# Designing a Binder Surface, One Mutation at a Time

The target is a methylated-DNA-[protein]-cysteine S-methyltransferase DNA binding domain-containing protein from Nocardioides.

Target sequence: MPTDTVPNLARQAEQILVAIARESVDPITYGELAERLTPEGQRAVPARQIGKVIVEMRDRRGTWSWTPFLTAWVVNADTGEPGEGYFVNGVGDAAAVRAKTHERLVGGIYEA

Starting binder sequence: HTSLAEVLTEFQRRWKRSRSRRDGRAALDEIRSRYDLSRRTANRLDDFDDAFEFGFSPAVIDSMIESALREAAA

Predicted complex (target, then binder):
Amino acid sequence: MPTDTVPNLARQAEQILVAIARESVDPITYGELAERLTPEGQRAVPARQIGKVIVEMRDRRGTWSWTPFLTAWVVNADTGEPGEGYFVNGVGDAAAVRAKTHERLVGGIYEA
Amino acid sequence: HTSLAEVLTEFQRRWKRSRSRRDGRAALDEIRSRYDLSRRTANRLDDFDDAFEFGFSPAVIDSMIESALREAAA
């Protein structure tokens, strides 16, 4: 557990999401991210923890200035949209964020 | 060219005055008009236009600036 603090999980999540974002514009769910962050043979990372990891990446400290765009790949299974508070006033378009970020990763403008 | 660190520091200073989307976008425009920006610096500033267009909260903009400043200092 000492290596599973929210900042440590956020750095791992960044690497997972960059790899996904390079390959596809299709998102993953909170549950799928939790599974990928869970060491083999250990209890699953709780959903509450994943929310904190997303906040860490998006609102507190991302490795890159564009890290918040990666969080558009993590969606609720029920809605297919990112979690509450991702867009101010509810007017954003997560698919547009993913499309643009994917293009910039593939085109080499974003380097990880 | 004016360095990325100097440009980002000035953007951060202007942004922190109101932390509003409107003023943040205006600050980017003014910086582009007043500073001699390399292509790399201009591309980095475009991320903030995208964040404003996508409607990211002020906390996210704060975080993006801090990350960009850390990258520029490295």

The structures here are computed models, and whether a mutation helps or hurts binding is likewise a computed prediction that no experiment has checked.

## Helices 3 and 4 together

Trial 1. The starting design is the first reference. What happens with tryptophan in place of Phe54 on helix 3, serine in place of Val60 on helix 4, and lysine in place of Arg70 further along helix 4?

Prediction: the trio scores far above the reference, and all three mutations are carried forward. Binder Phe54 packs only against target Val97, whereas Trp54 reaches Phe69, Val97 and Lys100. Val60 rests on target Arg58 and Pro68; Ser60 instead hydrogen-bonds to the backbone of Arg58 and to Asp59. Lys70 still lies against target Arg61 but loses the old hydrogen bond to the backbone of Gly62. The larger aromatic surface at 54 may help, though the three changes cannot be credited separately.

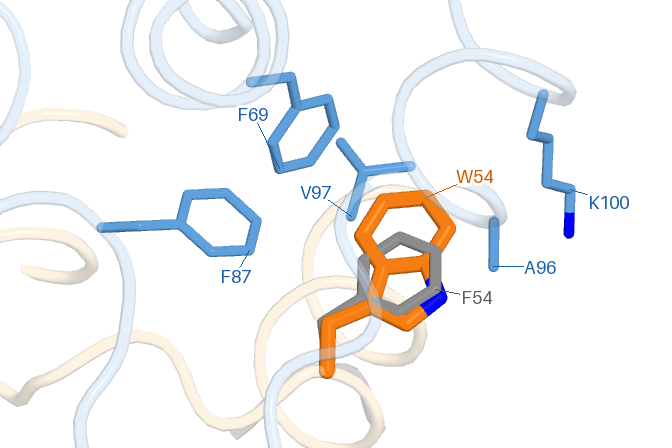
Close-up of tryptophan in place of Phe54, with the old side chain gray, the new one orange, and the target's Phe69, Phe87, Ala96, Val97 and Lys100 blue. Each close-up shows one of several predicted models, with close polar atoms joined by dashes; the text follows the consensus of the predictions, so the two can differ.

Trial 2. What if helix 3 takes tryptophan in place of Asp50 and valine in place of Trp54, while helix 4 takes threonine in place of Met64?

Prediction: the modelled interface deteriorates greatly, and the reference stays as it is. Asp50 forms salt bridges with target Lys100 and Arg104; Trp50 packs on Phe69, Ala96, Val97 and Lys100 instead. Val54 shifts to Tyr86 and Phe87, and Thr64 only grazes Ser65 and Pro68, where Met64 also covers Phe69. A likely factor is the smaller side chains at 54 and 64, but the mutations arrive together and no single one can be blamed.

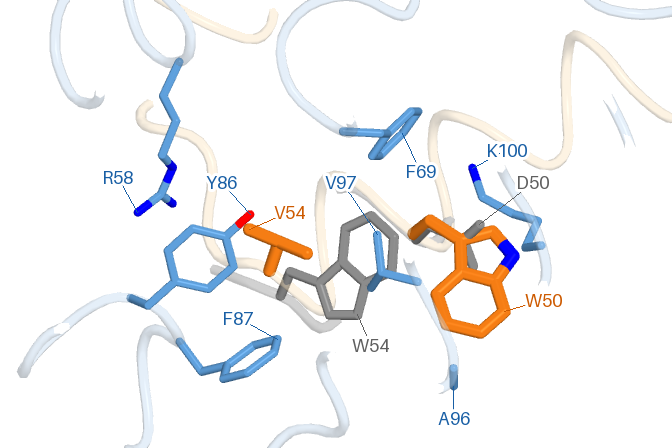
Close-up of valine in place of Trp54 and tryptophan in place of Asp50, with the old binder laid onto the new pose near target residues Phe69, Tyr86, Phe87, Val97 and Lys100.

## The loop and the start of helix 4

Trial 3. How does the binder respond to alanine in place of Ser57 in the loop, valine in place of Ala59 on helix 4, and alanine in place of Glu66 on the same helix?

Prediction: this combination is strongly disfavored by the calculation, so none of it is kept. In the reference, Ser57 makes only slight contact with target Asp59, Ala59 packs against that same aspartate, and Glu66 lies along target Arg61. The variant has no reliable modelled placement, so its new contacts cannot be read. The old contacts are modest and don't explain so large a drop.

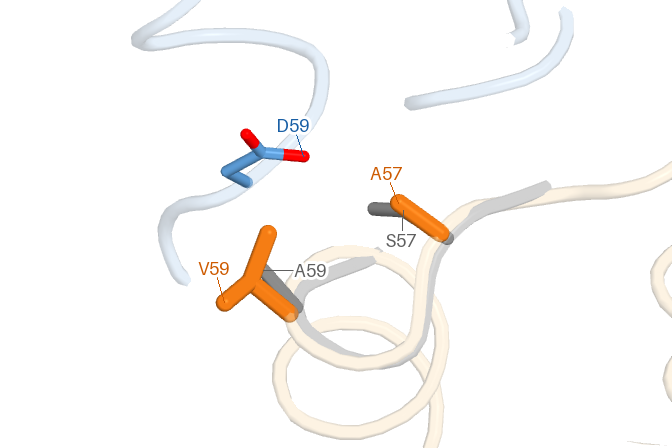
Close-up of valine in place of Ala59 and alanine in place of Ser57, with the variant laid onto the earlier design's pose near target Asp59.

Trial 4. What does histidine in place of Ser60, near the start of helix 4, do on its own?

Prediction: it is expected to weaken binding severely, and Ser60 remains. That serine hydrogen-bonds to the backbone of target Arg58 and to Asp59. With histidine, the model finds no dependable arrangement against the target. Since this is a lone mutation, the loss belongs to it; the likely reason is that histidine is much bulkier than serine.

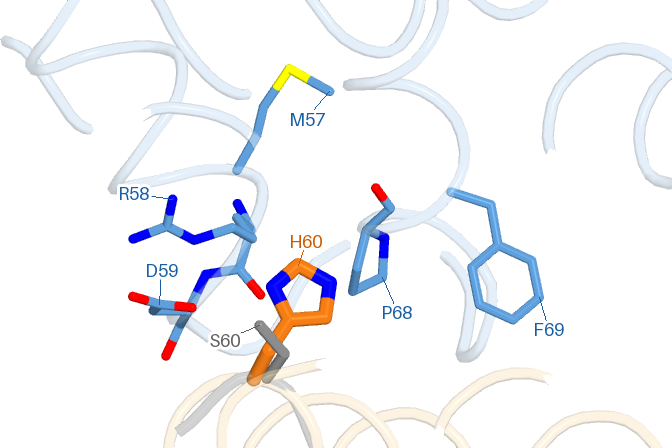
Close-up of histidine in place of Ser60, with the variant laid onto the earlier design's pose near target residues Met57, Arg58, Asp59, Pro68 and Phe69.

Trial 5. What follows from leucine in place of Trp54 on helix 3, tryptophan in place of Gly55 in the adjoining loop, and aspartate in place of Ser63 on helix 4?

Prediction: the variant scores far below the reference, which is unchanged. Trp54 gives up its role against target Phe69, Val97 and Lys100; Gly55 has only light contact with Val88 and Asn89. Ser63 packs on Asp59 and Arg60 and hydrogen-bonds to the backbone of Arg60 and Arg61. No trustworthy pose emerges for the replacements. One plausible problem is Asp63, which would bring a negative charge near target Asp59, but the bundle hides each mutation's share.

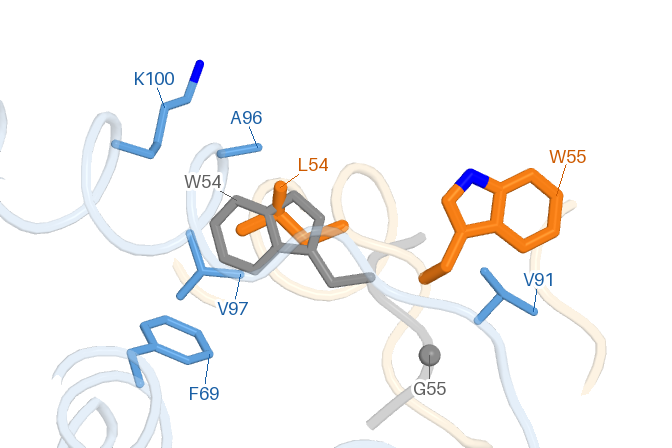
Close-up of leucine in place of Trp54 and tryptophan in place of Gly55, near target residues Phe69, Val91, Ala96, Val97 and Lys100.

## Along helix 4, with helix 3 alongside

Trial 6. Can the interface take arginine in place of Asp50 on helix 3, together with threonine in place of Ser63 and glycine in place of Ser67 on helix 4?

Prediction: a large loss, with the reference retained. Asp50 pairs with the positive Lys100 and Arg104 of the target. Ser63 contacts Asp59 and Arg60, while Ser67 packs on Ser65 and hydrogen-bonds to the backbone of Gly62. The variant's position on the target is too uncertain to show what replaces these contacts. Arg50 would probably face repulsion from Lys100 and Arg104, though the other two mutations may matter as much.

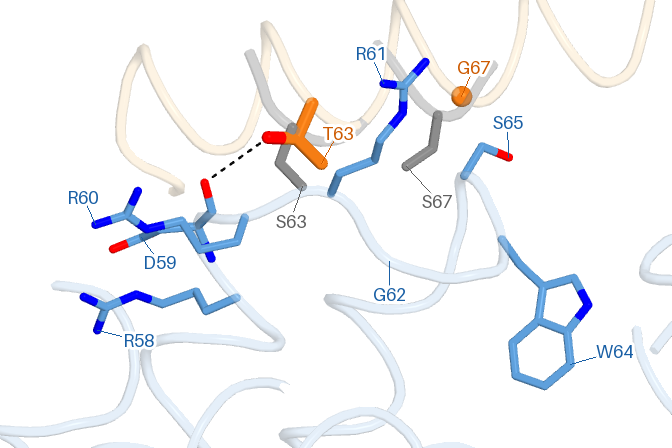
Close-up of threonine in place of Ser63 and glycine in place of Ser67, near target residues Asp59, Arg60, Arg61, Gly62 and Ser65.

Trial 7. What is the effect of valine in place of Trp54 on helix 3, tyrosine in place of Ser60 early in helix 4, and serine in place of Glu71 near its end?

Prediction: binding is predicted to weaken by a wide margin, and nothing carries over. The reference uses Trp54 against Phe69, Val97 and Lys100, Ser60 against Arg58 and Asp59, and Glu71 for a hydrogen bond to the backbone of target Ser65. The replacements have no well-defined modelled contacts. Tyrosine's bulk at position 60 is a reasonable suspect, in keeping with the histidine result there, but it is not isolated here.

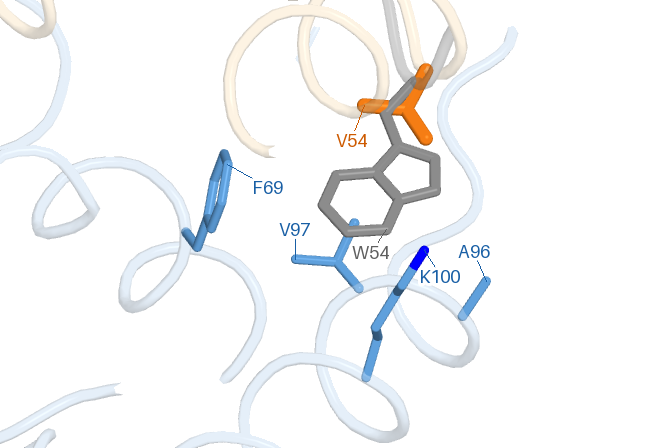
Close-up of valine in place of Trp54, with the variant laid onto the earlier design's pose near target residues Phe69, Ala96, Val97 and Lys100.

Trial 8. How does lysine in place of Met64, in the middle of helix 4, fare alone?

Prediction: it scores far below the reference, so methionine stays. Met64 packs on target Ser65, Pro68 and Phe69, a patch that is largely nonpolar. Lysine leaves the complex without a convincing modelled pose. The drop is attributable to this mutation, and a likely reason is the positive charge it brings to a greasy contact.

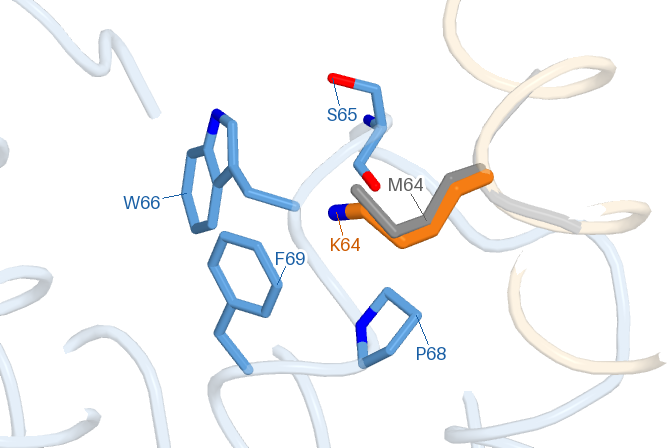
Close-up of lysine in place of Met64, with the variant laid onto the earlier design's pose near target residues Ser65, Trp66, Pro68 and Phe69.

Trial 9. What if glutamate takes the place of Arg34 on helix 2, valine the place of Trp54 on helix 3, and alanine the place of Ser60 on helix 4?

Prediction: the calculation disfavors the set heavily, and the reference holds. Arg34 has no lasting contact with the target, so its loss removes nothing visible at the interface. Trp54 and Ser60 do have partners: Phe69, Val97 and Lys100 for the first, Arg58 and Asp59 for the second. New contacts cannot be assigned with confidence. Alanine's side chain cannot hydrogen-bond as serine's does, which may contribute, but the trial does not separate the three.

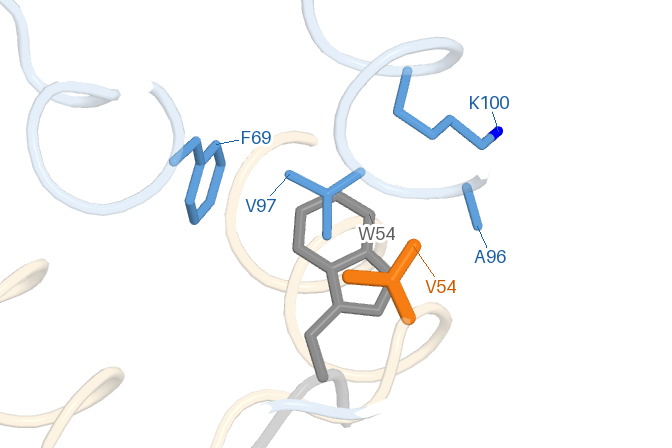
Close-up of valine in place of Trp54, near target residues Phe69, Ala96, Val97 and Lys100.

Trial 10. Does phenylalanine in place of Met64 on helix 4 suit the same patch?

Prediction: no, the modelled interface deteriorates sharply, and Met64 is retained. Methionine's partners are target Ser65, Pro68 and Phe69; for phenylalanine the calculation offers no secure set of partners. Both side chains are nonpolar, so polarity cannot account for this loss. The rigid aromatic ring may simply fit less well than flexible methionine, but the contacts do not settle it.

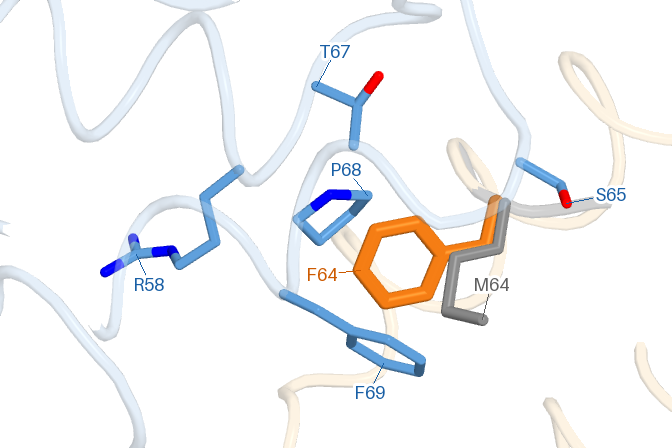
Close-up of phenylalanine in place of Met64, with the variant laid onto the earlier design's pose near target residues Arg58, Ser65, Thr67, Pro68 and Phe69.

Trial 11. What comes of glutamate in place of Asp49 and valine in place of Trp54, both on helix 3, plus glycine in place of Ser67 on helix 4?

Prediction: the variant is expected to bind far less well, and the reference is kept. Position 49 has no steady target contact before or after. Val54 keeps only Val97 of tryptophan's three partners, and Gly67 loses both the packing on Ser65 and the hydrogen bond to the backbone of Gly62. Elsewhere, binder residues Ala59, Ser63 and Met64 each lose a packing contact. Valine's smaller size probably explains its shorter reach, but the overall loss remains shared.

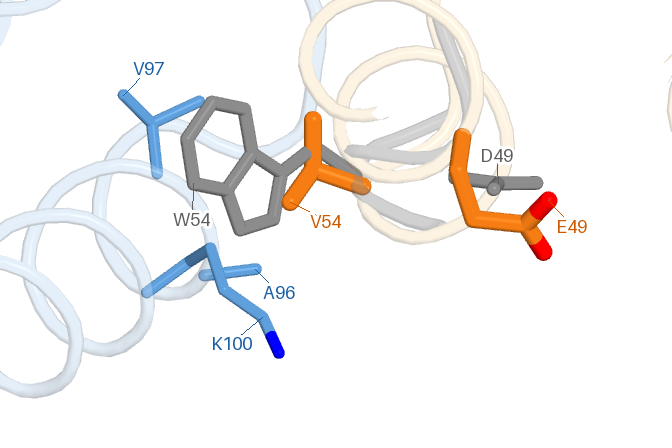
Close-up of valine in place of Trp54 and glutamate in place of Asp49, with the old binder laid onto the new pose near target residues Ala96, Val97 and Lys100.

## The far end of helix 4 and its neighbours

Trial 12. What does arginine in place of Lys70, near the end of helix 4, change?

Prediction: it scores above the reference, a plain gain, and Arg70 is carried forward. Both side chains pack on target Arg61 despite the like charge. Arginine adds a hydrogen bond to the backbone of Gly62, while binder Glu66 stops packing on Arg61. The added hydrogen bond is the likeliest reason for the gain. The reference now has Trp54, Ser60 and Arg70.

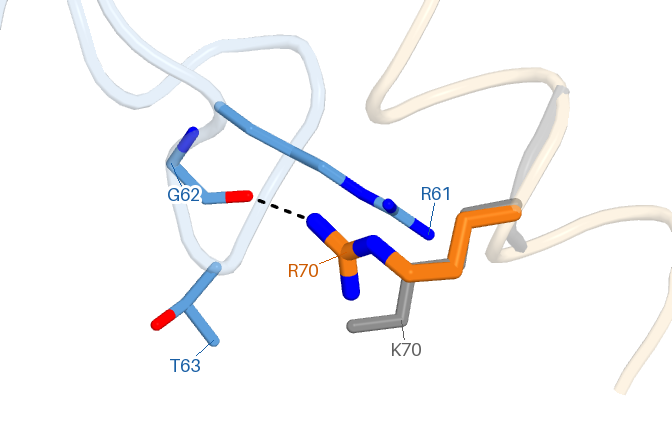
Close-up of arginine in place of Lys70, near target residues Arg61, Gly62 and Thr63.

Trial 13. How does the updated reference take valine in place of Trp54 on helix 3, with glutamate in place of Ser63 and glycine in place of Ser67 on helix 4?

Prediction: binding is predicted to weaken greatly, and the reference stands. Val54 packs on Tyr86 and Val97, losing Phe69 and Lys100. Glu63 still packs on Arg60 but loses Asp59 and the hydrogen bond to the backbone of Arg60. Gly67 merely brushes Ser65. Asp50 gains packing on Phe69, yet binder Phe56 and Ala59 lose contacts. Less side-chain surface at 54 and 67 may be part of the story, with no way to divide the blame.

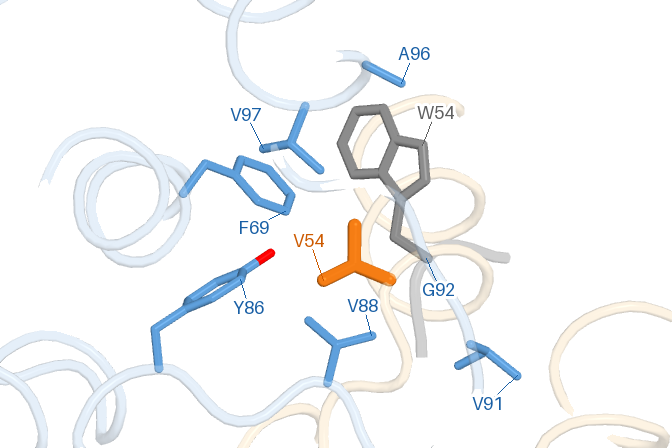
Close-up of valine in place of Trp54, near target residues Phe69, Tyr86, Val88, Val91, Gly92, Ala96 and Val97.

Trial 14. What does glutamate in place of Met64 on helix 4 do by itself?

Prediction: the calculation disfavors it by a large margin, and methionine remains. Met64's packing on target Ser65, Pro68 and Phe69 gives way to an arrangement too uncertain to interpret. The probable reason is a negative charge placed where the target offers mostly nonpolar surface.

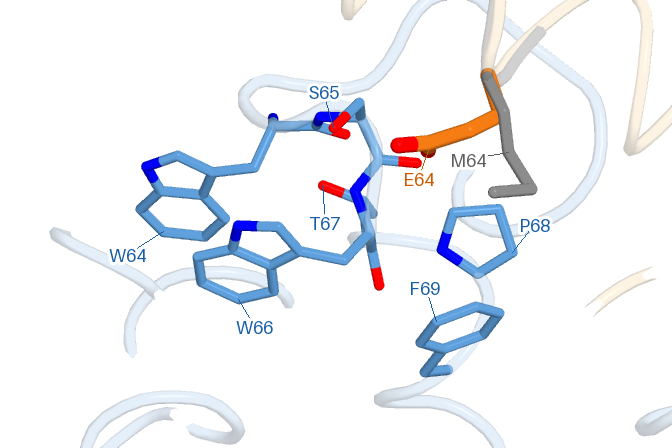
Close-up of glutamate in place of Met64, with the variant laid onto the earlier design's pose near target residues Trp64, Ser65, Trp66, Pro68 and Phe69.

Trial 15. Can asparagine in place of Arg70 serve the end of helix 4?

Prediction: it scores below the reference, a plain loss rather than a large one, and Arg70 stays. Asn70 still packs on target Arg61 and now hydrogen-bonds to it, but the hydrogen bond to the backbone of Gly62 disappears. Ser60 gains a hydrogen bond to the backbone of Arg58, and Glu71 packs on Trp64. These gains do not offset the loss in the calculation, perhaps because asparagine is too short to replace arginine fully.

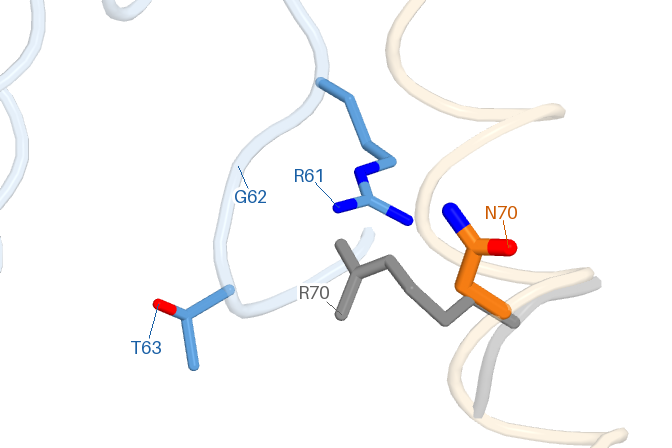
Close-up of asparagine in place of Arg70, near target residues Arg61, Gly62 and Thr63.

Trial 16. What happens with phenylalanine in place of Gly55 in the loop, glutamine in place of Arg70, and isoleucine in place of Glu71 at the end of helix 4?

Prediction: the trio scores far below the reference and is dropped. Phe55 packs on target Val88 and shares a backbone-to-backbone hydrogen bond with it, more than Gly55 has. Gln70 hydrogen-bonds to Arg61 but loses the packing there and the link to the backbone of Gly62. Ile71 only skims Thr63, Trp64 and Ser65, where Glu71 hydrogen-bonds to the backbone of Ser65. Isoleucine's nonpolar side chain cannot make that bond, a possible contributor among three mixed changes.

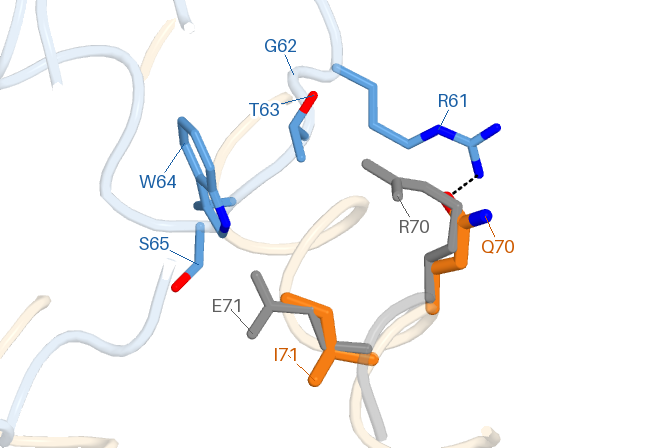
Close-up of glutamine in place of Arg70 and isoleucine in place of Glu71, near target residues Arg61, Gly62, Thr63, Trp64 and Ser65.

## Helix 3's acidic side and the start of helix 4

Trial 17. Does asparagine in place of Asp50 on helix 3 alter the result?

Prediction: hardly at all; it scores level with the reference, and Asp50 is kept. Aspartate packs on target Lys100 and forms salt bridges with Lys100 and Arg104, while neutral asparagine barely meets Lys100. Losing two salt bridges might be expected to cost something, so the contacts do not explain the even result.

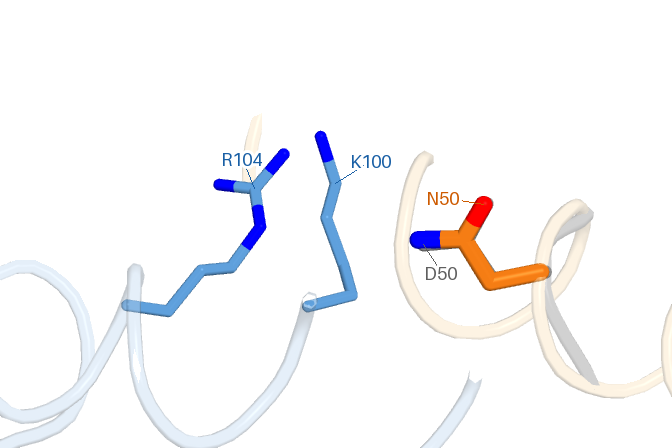
Close-up of asparagine in place of Asp50, near target residues Lys100 and Arg104.

Trial 18. What does phenylalanine in place of Ser60 do at the start of helix 4?

Prediction: the modelled interface deteriorates drastically, and Ser60 stays. In the reference this serine hydrogen-bonds to target Asp59. Phenylalanine cannot form such a bond with its side chain, and no reliable pose shows it finding another role. Its bulk is the likelier problem, since histidine, which is polar, also does badly here.

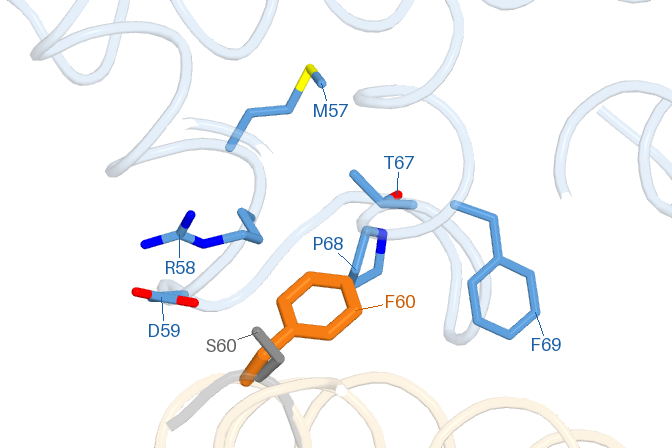
Close-up of phenylalanine in place of Ser60, with the variant laid onto the earlier design's pose near target residues Met57, Arg58, Asp59, Pro68 and Phe69.

## The complete interface

The overall best is the reference from trial 12. It differs from the starting design by tryptophan in place of Phe54 and serine in place of Val60; position 70 is arginine again. It is predicted to bind far better than the starting design.

Final binder sequence: HTSLAEVLTEFQRRWKRSRSRRDGRAALDEIRSRYDLSRRTANRLDDFDDAFEWGFSPASIDSMIESALREAAA

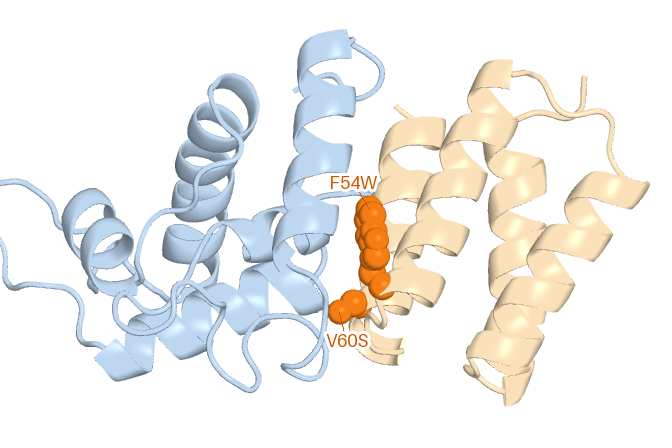
The whole final complex, with the target pale blue, the binder pale orange, and the side chains that differ from the start shown as orange spheres.

## What this target wants from a binder

The clearest lesson concerns position 64. The predictions favor methionine against target Ser65, Pro68 and Phe69: lysine, glutamate and phenylalanine each fail badly alone. Avoid charge there, and do not assume that any nonpolar side chain will do.

Position 60 favors something small and able to hydrogen-bond near target Arg58 and Asp59. Histidine and phenylalanine are each strongly disfavored alone, so bulk is best avoided. Serine's advantage over the original valine is less certain, because it arrives with other mutations.

At position 70, arginine is favored over both lysine and asparagine in single changes. Its packing on target Arg61 and its hydrogen bond to the backbone of Gly62 seem to outweigh the nearby like charge.

Position 54 appears to want a broad aromatic side chain across target Phe69, Val97 and Lys100. Every variant with valine or leucine there does much worse, but always alongside other mutations, so this remains a strong suspicion.

Position 50 tolerates asparagine as well as aspartate. Arginine looks unwise beside Lys100 and Arg104, though it is tested only in company. Serines 63 and 67 and Glu71 make useful-looking hydrogen bonds to the target's backbone; keeping them is prudent, but their separate value is unknown.

Two untested residues complete the picture. Asp47 pairs with target Arg104 and contacts Phe69 and Tyr110, while Phe56 packs on Pro68, Phe69, Phe87 and Val88. The model supports an acid at the first and an aromatic at the second, without showing that either is essential.